Substitutions in a nanobody modelled against UPF0235 protein E2A64_00925

The target was UPF0235 protein E2A64_00925 from Hyphomicrobiales, or possibly one domain of it.

Target sequence: MTRLEGRIRFEVRLTPNAGRDEVSGLGEDADGKPHLKIRVTAIPEKGKANKALIALLSKSLRVPKGAIAIVSGETNRVKTLEIEGQPAEIETALNELVAG

The binder was a nanobody (VHH) of 126 residues, numbered sequentially along its chain.

Starting sequence: QVQLVESGGGLVQAGGSLRLSCAASGNIHGWYTVGWYRQTPGSQRELVATIVFAGRRPAGNTNYVDSVKGRFTISGDNAKNTVYLQMSSLKPEDTAVYYCNLKLSPFGSDGLYNYWGQGTQVTVSS

Modelled complex:
């Protein structure tokens, strides 16, 4: 079985225990690199916030949860995510999500 | 590759205004941060202001170093791939070489993610 080529990788800053689930726009880290800001109501314990992050992105981007992986920073607020699929289509969806 | 060209520097009296421009060329997409930095001889480059883009559209908050808040404004022109620094109420302490910087998000990048222009001199006389 051949794995699909193409995936997109980006950074997320996750704020758990928030008032609502939302994609709240772009920010930058201390190095000036941009990231997606996401808020979830879930508490930051036992992967609950990470699970809520994946669910919110799956819904917001209309991609299967199985296509979304946290590839770095599972225990950190800033995480690296990877989404399998056509990079240009996913990039377009991400840009529309943050720009409104 | 991305190239950055600054313009708009020059000599201005204290209290005056200048608008710096940073024109970007090359294939720029995804998420990126454009920043203005400044440097005097013998010092490190210092952050002045940043703005975050999604594609060709500003999509994040602007940030400023405290010493320029209320005097400087960073903005972008989506149609022209250009970022501006509007500088007002200029002081002699603002005298420096001003550099444009572009940092790409990792997605859509081939490992090159940090670009600098060659700088433009701003001189504020008393």
């Amino acid at each position: 079985m051949t794995r699909l080529e193409g995936r997109i990788r980006f950074e997320v800053r996750l704020t758990p225990n928030a008032g609502r689930d939302e994609v709240s726009g772009l920010g930058e880290d201390a190095d000036g690199k941009p990231h997606l800001k996401i808020r979830v109501t879930a508490i930051p314990e036992k992967g609950k916030a990470n699970k809520a992050l994946i669910a919110l992105l799956s819904k917001s981007l209309r991609v299967p949860k199985g296509a979304i992986a946290i590839v770095s920073g599972e225990t950190n607020r800033v995480k690296t995510l990877e989404i399998e699929g056509q990079p240009a289509e996913i990039e377009t969806a991400l840009n529309e999500l943050v720009a409104g | 590759q991305v190239q950055l060209v600054e313009s708009g520097g020059g000599l201005v009296q204290a209290g005056g205004s200048l608008r710096l421009s940073c024109a970007a060329s090359g294939n720029i997409h995804g998420w990126y941060t454009v920043g203005w930095y400044r440097q005097t001889p013998g010092s490190q480059r210092e952050l002045v202001a940043t703005i975050v883009f999604a594609g060709r559209r500003p999509a994040g908050n602007t940030n400023y170093v405290d010493s320029v808040k209320g005097r400087f404004t960073i903005s972008g022109d989506n149609a022209k791939n250009t970022v501006y620094l509007q500088m007002s109420s200029l002081k002699p302490e603002d005298t420096a070489v001003y550099y444009c910087n572009l940092k790409l998000s990792p997605f859509g990048s081939d490992g090159l993610y940090n670009y600098w222009g060659q700088g433009t001199q701003v001189t504020v006389s008393s």

The site combined target strands carrying Phe10, Leu26, Glu28 and Pro34 with a helix carrying Glu91, Leu94 and Asn95. In the starting design, binder Trp31 of CDR1 lay among the hydrophobic residues of this surface and hydrogen-bonded to target Asn95. All structures and outcomes were obtained by computation, with no experimental measurement. Each candidate was built from and compared with the template, meaning the best design up to that point.

1. Following substitution of Ser105 to Thr in CDR3, the nanobody was predicted to bind more weakly. The serine had only grazed target Pro34, whereas the threonine rested against target Lys33. This added contact did not explain the decline, and the template was retained.

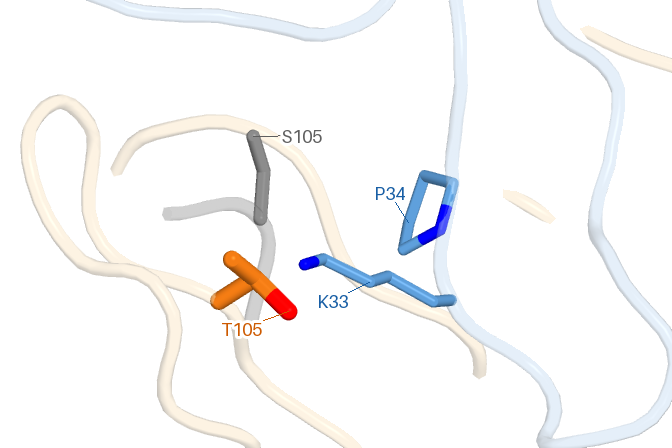
Ser105 to Thr beside target Lys33 and Pro34, with the old side chain in gray, the new one in orange and target residues in blue. Each close-up shows one of several predicted models, with close polar atoms joined by dashes; the discussion ignores those that don't recur across predictions.

2. The candidate combining Thr50 to Gly in CDR2 with Lys103 to Ala in CDR3 was predicted to have much lower affinity. Thr50 had touched and hydrogen-bonded to target Glu28, and Lys103 had lain against target Asp31 and Gly32. With both shortened, no reliable complex emerged. Lost polar support along this acidic stretch was a plausible cause, although the two effects could not be separated.

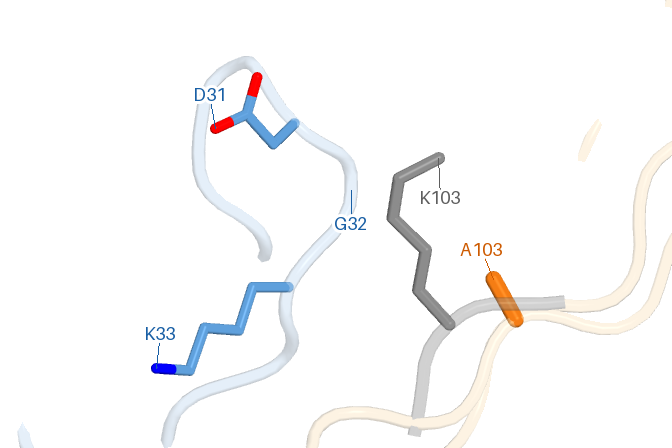
Lys103 to Ala with target Asp31, Gly32 and Lys33.

3. Ala54 to Leu in CDR2, together with Tyr113 to Ser in CDR3, was computed to be strongly unfavorable for binding. Ala54 had fitted against target Asn95, while Tyr113 had made no consistent contact. The candidate could not be placed with confidence. Leucine may have crowded the target helix, or loss of the tyrosine may have unsettled CDR3.

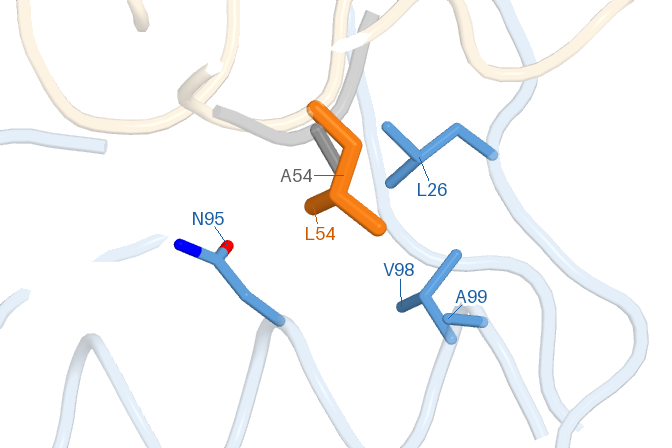
Ala54 to Leu with target Leu26, Asn95, Val98 and Ala99.

4. For the Tyr32 to Gly candidate, altered in CDR1, the modelled interface bound worse. Both residues only brushed target Pro34. Elsewhere, binder Ser105 settled against Pro34, and binder Thr50 lost its packing on target Glu28. A flexible glycine next to Trp31 may have loosened the loop.

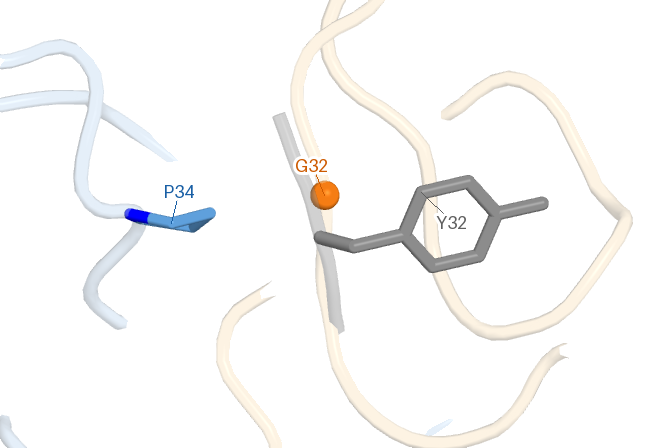
Tyr32 to Gly with target Pro34.

5. Introducing Leu104 to Phe in CDR3 brought a large decline in predicted binding. The leucine had no persistent contact with the target, yet the phenylalanine candidate gave no dependable binding mode. This suggested an indirect effect, perhaps a larger ring disturbing the shape of CDR3.

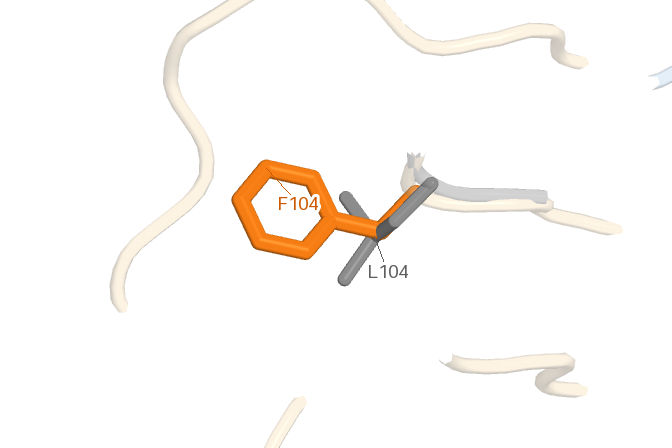
Leu104 to Phe, with the candidate laid onto the earlier design's pose and no target residue close enough to be drawn.

6. Following Val52 to Ile in CDR2 and Phe107 to Tyr in CDR3, the nanobody was predicted to bind more strongly. Valine had touched target Leu26, and the longer isoleucine also reached Gly27, Glu28 and Pro34. Residue 107 left target Ile8, Phe10 and Glu91 to lie against Arg3. Binder Gly108 gained a backbone-to-backbone hydrogen bond with Arg3, the backbone of binder Ser109 bonded to target Thr2, and Trp31 reached target Met1, although Thr50 lost its packing on Glu28. Fuller hydrophobic packing and engagement of the target's N-terminus could each have contributed. This candidate became the template.

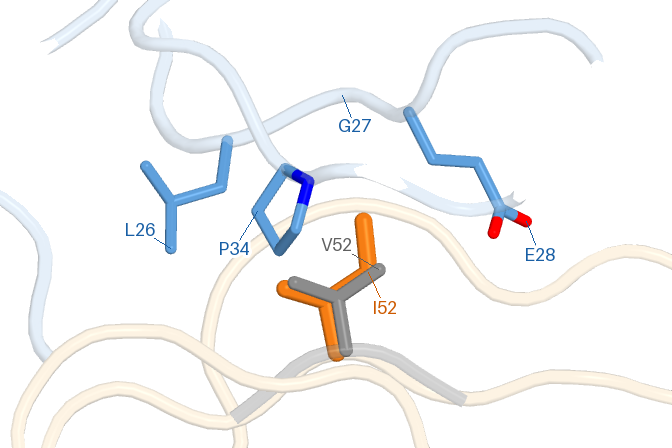
Val52 to Ile with target Leu26, Gly27, Glu28 and Pro34.

7. Gly108 to Val in CDR3 was predicted to lower affinity. The glycine's backbone bond with target Arg3 disappeared, and the valine merely skimmed target Thr2. Binder Tyr107 shifted from Arg3 to target Arg9, binder Ser109 lost its bond to Thr2, and binder Asp110 lost a salt bridge with Arg9. The β-branched side chain may have disfavored the backbone shape needed here.

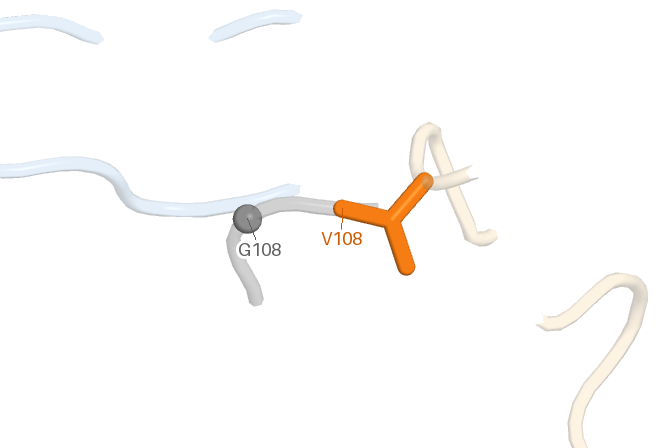
Gly108 to Val, with the old binder laid onto the new pose and no target residue close enough to be drawn.

8. Gly30 to Glu in CDR1, paired with Ser109 to Leu in CDR3, was computed to be unfavorable for binding. The backbone of Gly30 had hydrogen-bonded to target Glu91, but the glutamate made only glancing contact with Glu91 and Met1, possibly because like charges repelled. Leu109 did not keep the backbone bond to target Thr2. Binder His29 and Ala59 gained backbone bonds to target Asn95 and Leu26, respectively, while the Gly108 bond to Arg3 and the Asp110 salt bridge were lost.

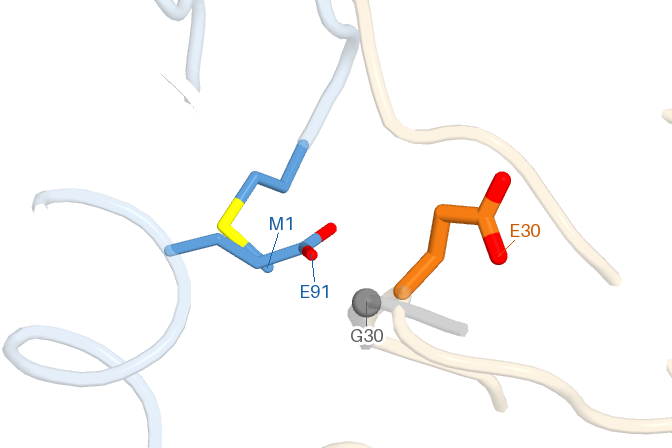
Gly30 to Glu with target Met1 and Glu91.

9. For the candidate carrying Asp110 to Trp and Leu112 to Met, both in CDR3, the interface was predicted to bind worse. Asp110 had formed the salt bridge with target Arg9 and a backbone hydrogen bond to target Lys33, whereas tryptophan scarcely met Arg9. Methionine kept the leucine's contact with Lys33 but not with target Asp31, and Ser109 lost its bond to Thr2. Removing a polar partner for Arg9 was a likely, though not isolated, cause.

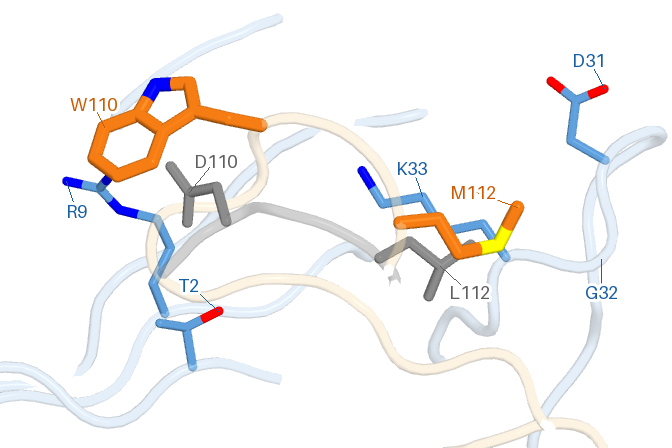
Leu112 to Met and Asp110 to Trp with target Thr2, Arg9, Asp31, Gly32 and Lys33.

10. Introducing Arg57 to Lys in CDR2 and Asp110 to Ala in CDR3 produced a decline in modelled binding. Lysine lay against target Ala99 as arginine had. Alanine preserved the backbone bond to target Lys33 but could not pair with Arg9. Binder Tyr107 moved from target Arg3 to Ile8 and Glu91, Trp31 left Met1, and Ile52 left Pro34. The pattern was again consistent with Arg9 needing a polar partner.

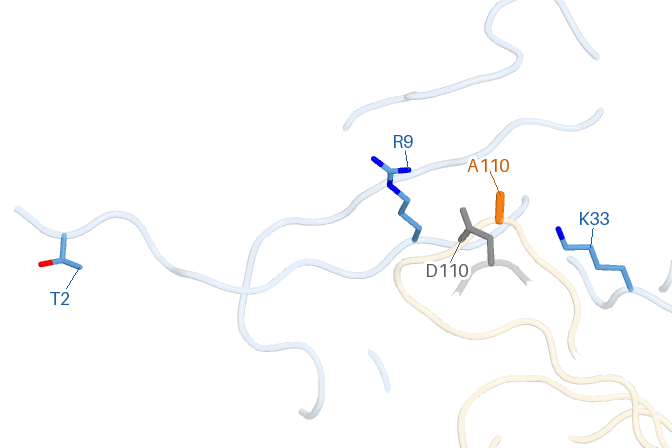
Asp110 to Ala with target Thr2, Arg9 and Lys33.

11. Following Ser105 to Thr and Gly111 to Glu in CDR3, the nanobody was expected to bind more strongly. The serine had lightly touched target Met1, Thr2 and Lys33, while the threonine packed against Thr2. Residue 111 had no stable contact in either form. The backbone of binder Pro106 gained a hydrogen bond to Thr2, and Tyr107 gained packing and a hydrogen bond with target Glu91. Thr105 alone had been unfavorable in candidate 1, so the gain may have depended on the rearranged CDR3 or on Glu111. Both substitutions entered the template.

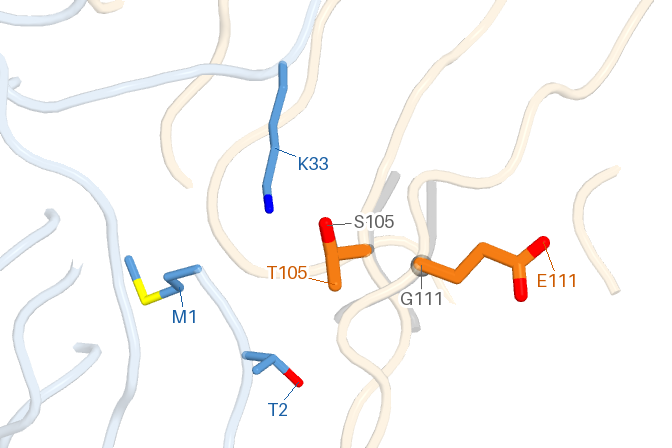
Ser105 to Thr and Gly111 to Glu with target Met1, Thr2 and Lys33.

12. Tyr107 to Asp in CDR3 was predicted to enhance affinity. Tyrosine had contacted and hydrogen-bonded to both target Arg3 and Glu91. Aspartate lay against Arg3 and bonded to its backbone, while binder His29 gained packing on both residues and a hydrogen bond to Glu91. Binder Arg57 left target Ala99. The short acidic side chain probably suited the basic N-terminal segment and left room for His29. The substitution was carried forward.

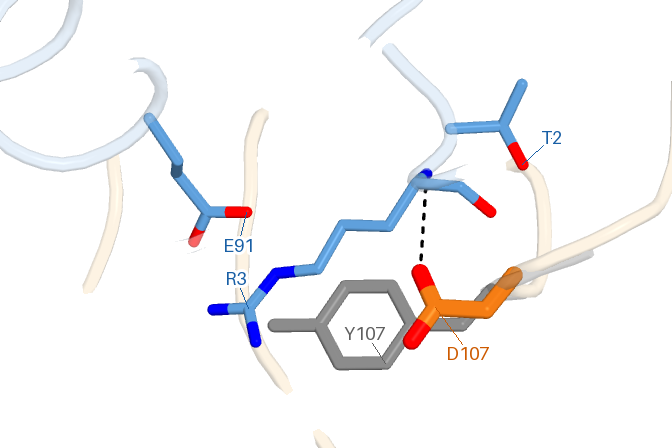
Tyr107 to Asp with target Thr2, Arg3 and Glu91.

13. Gly30 to Ser in CDR1, with Phe53 to Ala in CDR2, was computed to be highly unfavorable for binding. Gly30 had supplied the backbone bond to target Glu91, and Phe53 had been at the fringe of target Leu26. No trustworthy arrangement of the complex was found. Position 30 may not have tolerated a side chain, or CDR2 may have needed bulk at position 53.

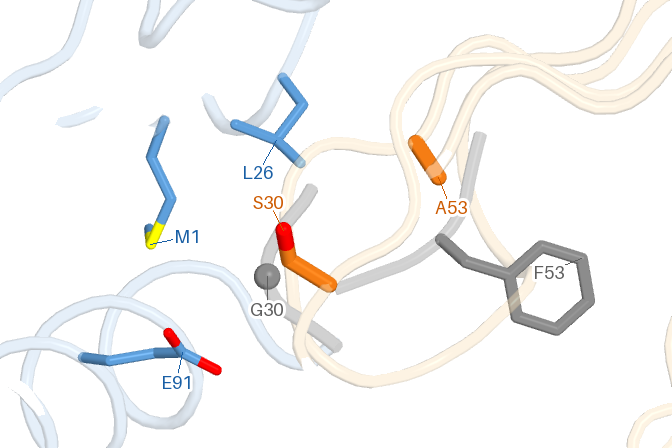
Gly30 to Ser and Phe53 to Ala, laid onto the earlier design's pose, with target Met1, Leu26 and Glu91.

14. For the candidate with Gly108 to His and Asp110 to Asn in CDR3, the modelled interface bound about as well as before. Unlike the earlier valine, histidine preserved the backbone bonding, now with both target Thr2 and Arg3, and it also reached Leu4. Asparagine replaced the salt bridge to target Arg9 with a hydrogen bond, and Ser109 lost its bond to Thr2. Gains and losses may have cancelled, and the template was unchanged.

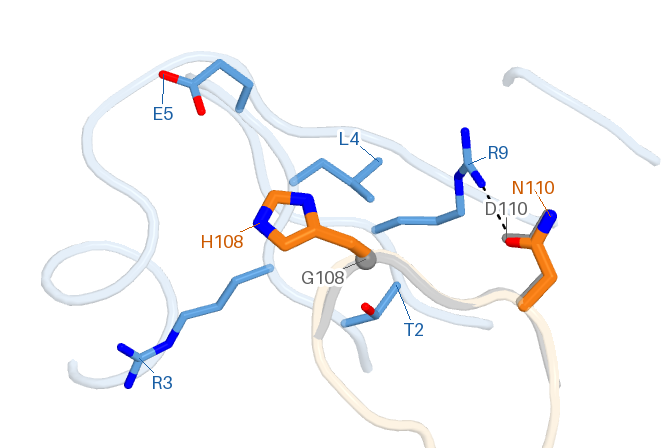
Gly108 to His and Asp110 to Asn with target Thr2, Arg3, Leu4, Glu5 and Arg9.

15. Introducing Gly30 to Tyr in CDR1 and Asp107 to Glu in CDR3 caused a steep fall in predicted binding. Neither new residue held a lasting contact, so their predecessors' bonds to target Glu91 and Arg3 vanished. Binder Pro106 and Gly108 also lost their backbone bonds to target Thr2. Either the bulky ring or the longer acid could have displaced the loops.

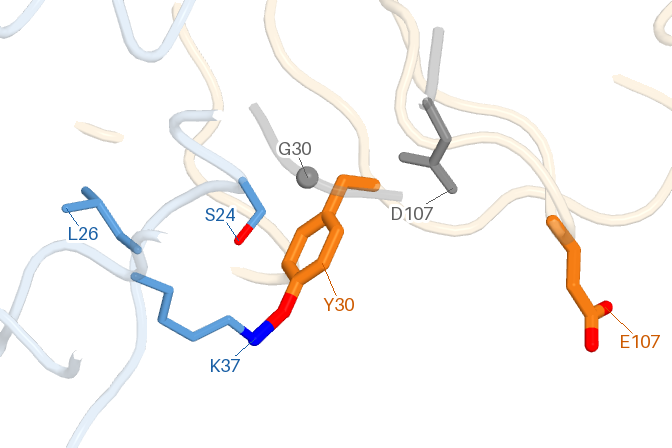
Gly30 to Tyr and Asp107 to Glu, with the old binder laid onto the new pose and target Ser24, Leu26 and Lys37 drawn.

16. Following Phe53 to Leu in CDR2, the nanobody was predicted to bind about as strongly as before. Both side chains touched target Leu26 only marginally, and binder Arg57 regained contact with target Ala99. An aromatic ring thus appeared unnecessary here. The substitution was not adopted.

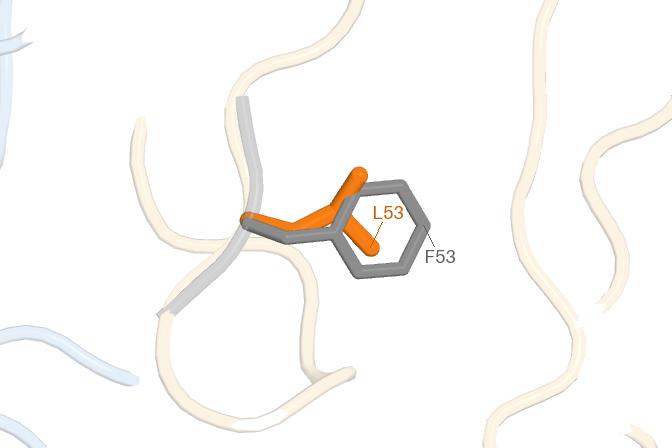
Phe53 to Leu, with no target residue close enough to be drawn.

The best design overall was candidate 12, which differed from the start by Val52 to Ile, Ser105 to Thr, Phe107 to Asp and Gly111 to Glu. It was predicted to bind far better than the starting nanobody, with a confidently modelled interface.

Final sequence: QVQLVESGGGLVQAGGSLRLSCAASGNIHGWYTVGWYRQTPGSQRELVATIIFAGRRPAGNTNYVDSVKGRFTISGDNAKNTVYLQMSSLKPEDTAVYYCNLKLTPDGSDELYNYWGQGTQVTVSS

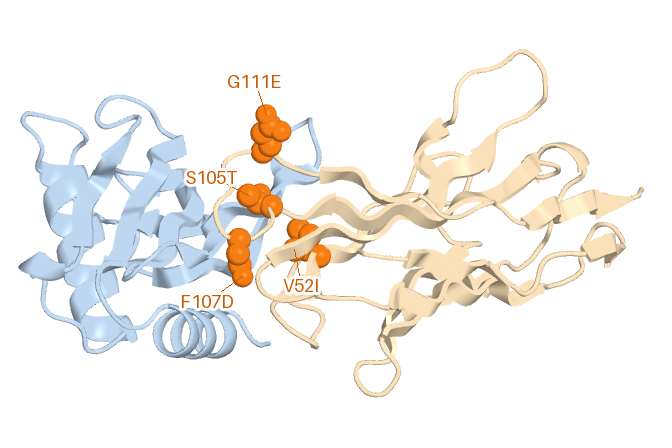
The whole final complex, with the target in pale blue, the binder in pale orange and side chains differing from the start as orange spheres.

The predictions favored a binder that joined a hydrophobic anchor to polar contacts along the target's N-terminus. Binder Trp31, never varied, filled the surface around target Phe10, Leu26, Pro34 and Leu94, with the aliphatic Ile52 alongside. Binder His29 and the Gly30 backbone engaged target Glu91, the polar Thr50 and framework Asn63 bonded to Glu28, and Lys103 lay against Asp31. In CDR3, the models favored Thr105 in its final context, a short acid at 107, backbone bonds from 106, 108 and 109 to target Thr2 or Arg3, and an acidic or amide partner at 110 for Arg9.

The clearest changes to avoid, each predicted to weaken binding on its own, were glycine at 32, phenylalanine at 104 and valine at 108. Paired substitutions also argued, less directly, against replacing Gly30, shortening Thr50 and Lys103, enlarging Ala54, lengthening Asp107 or placing a nonpolar residue at 110.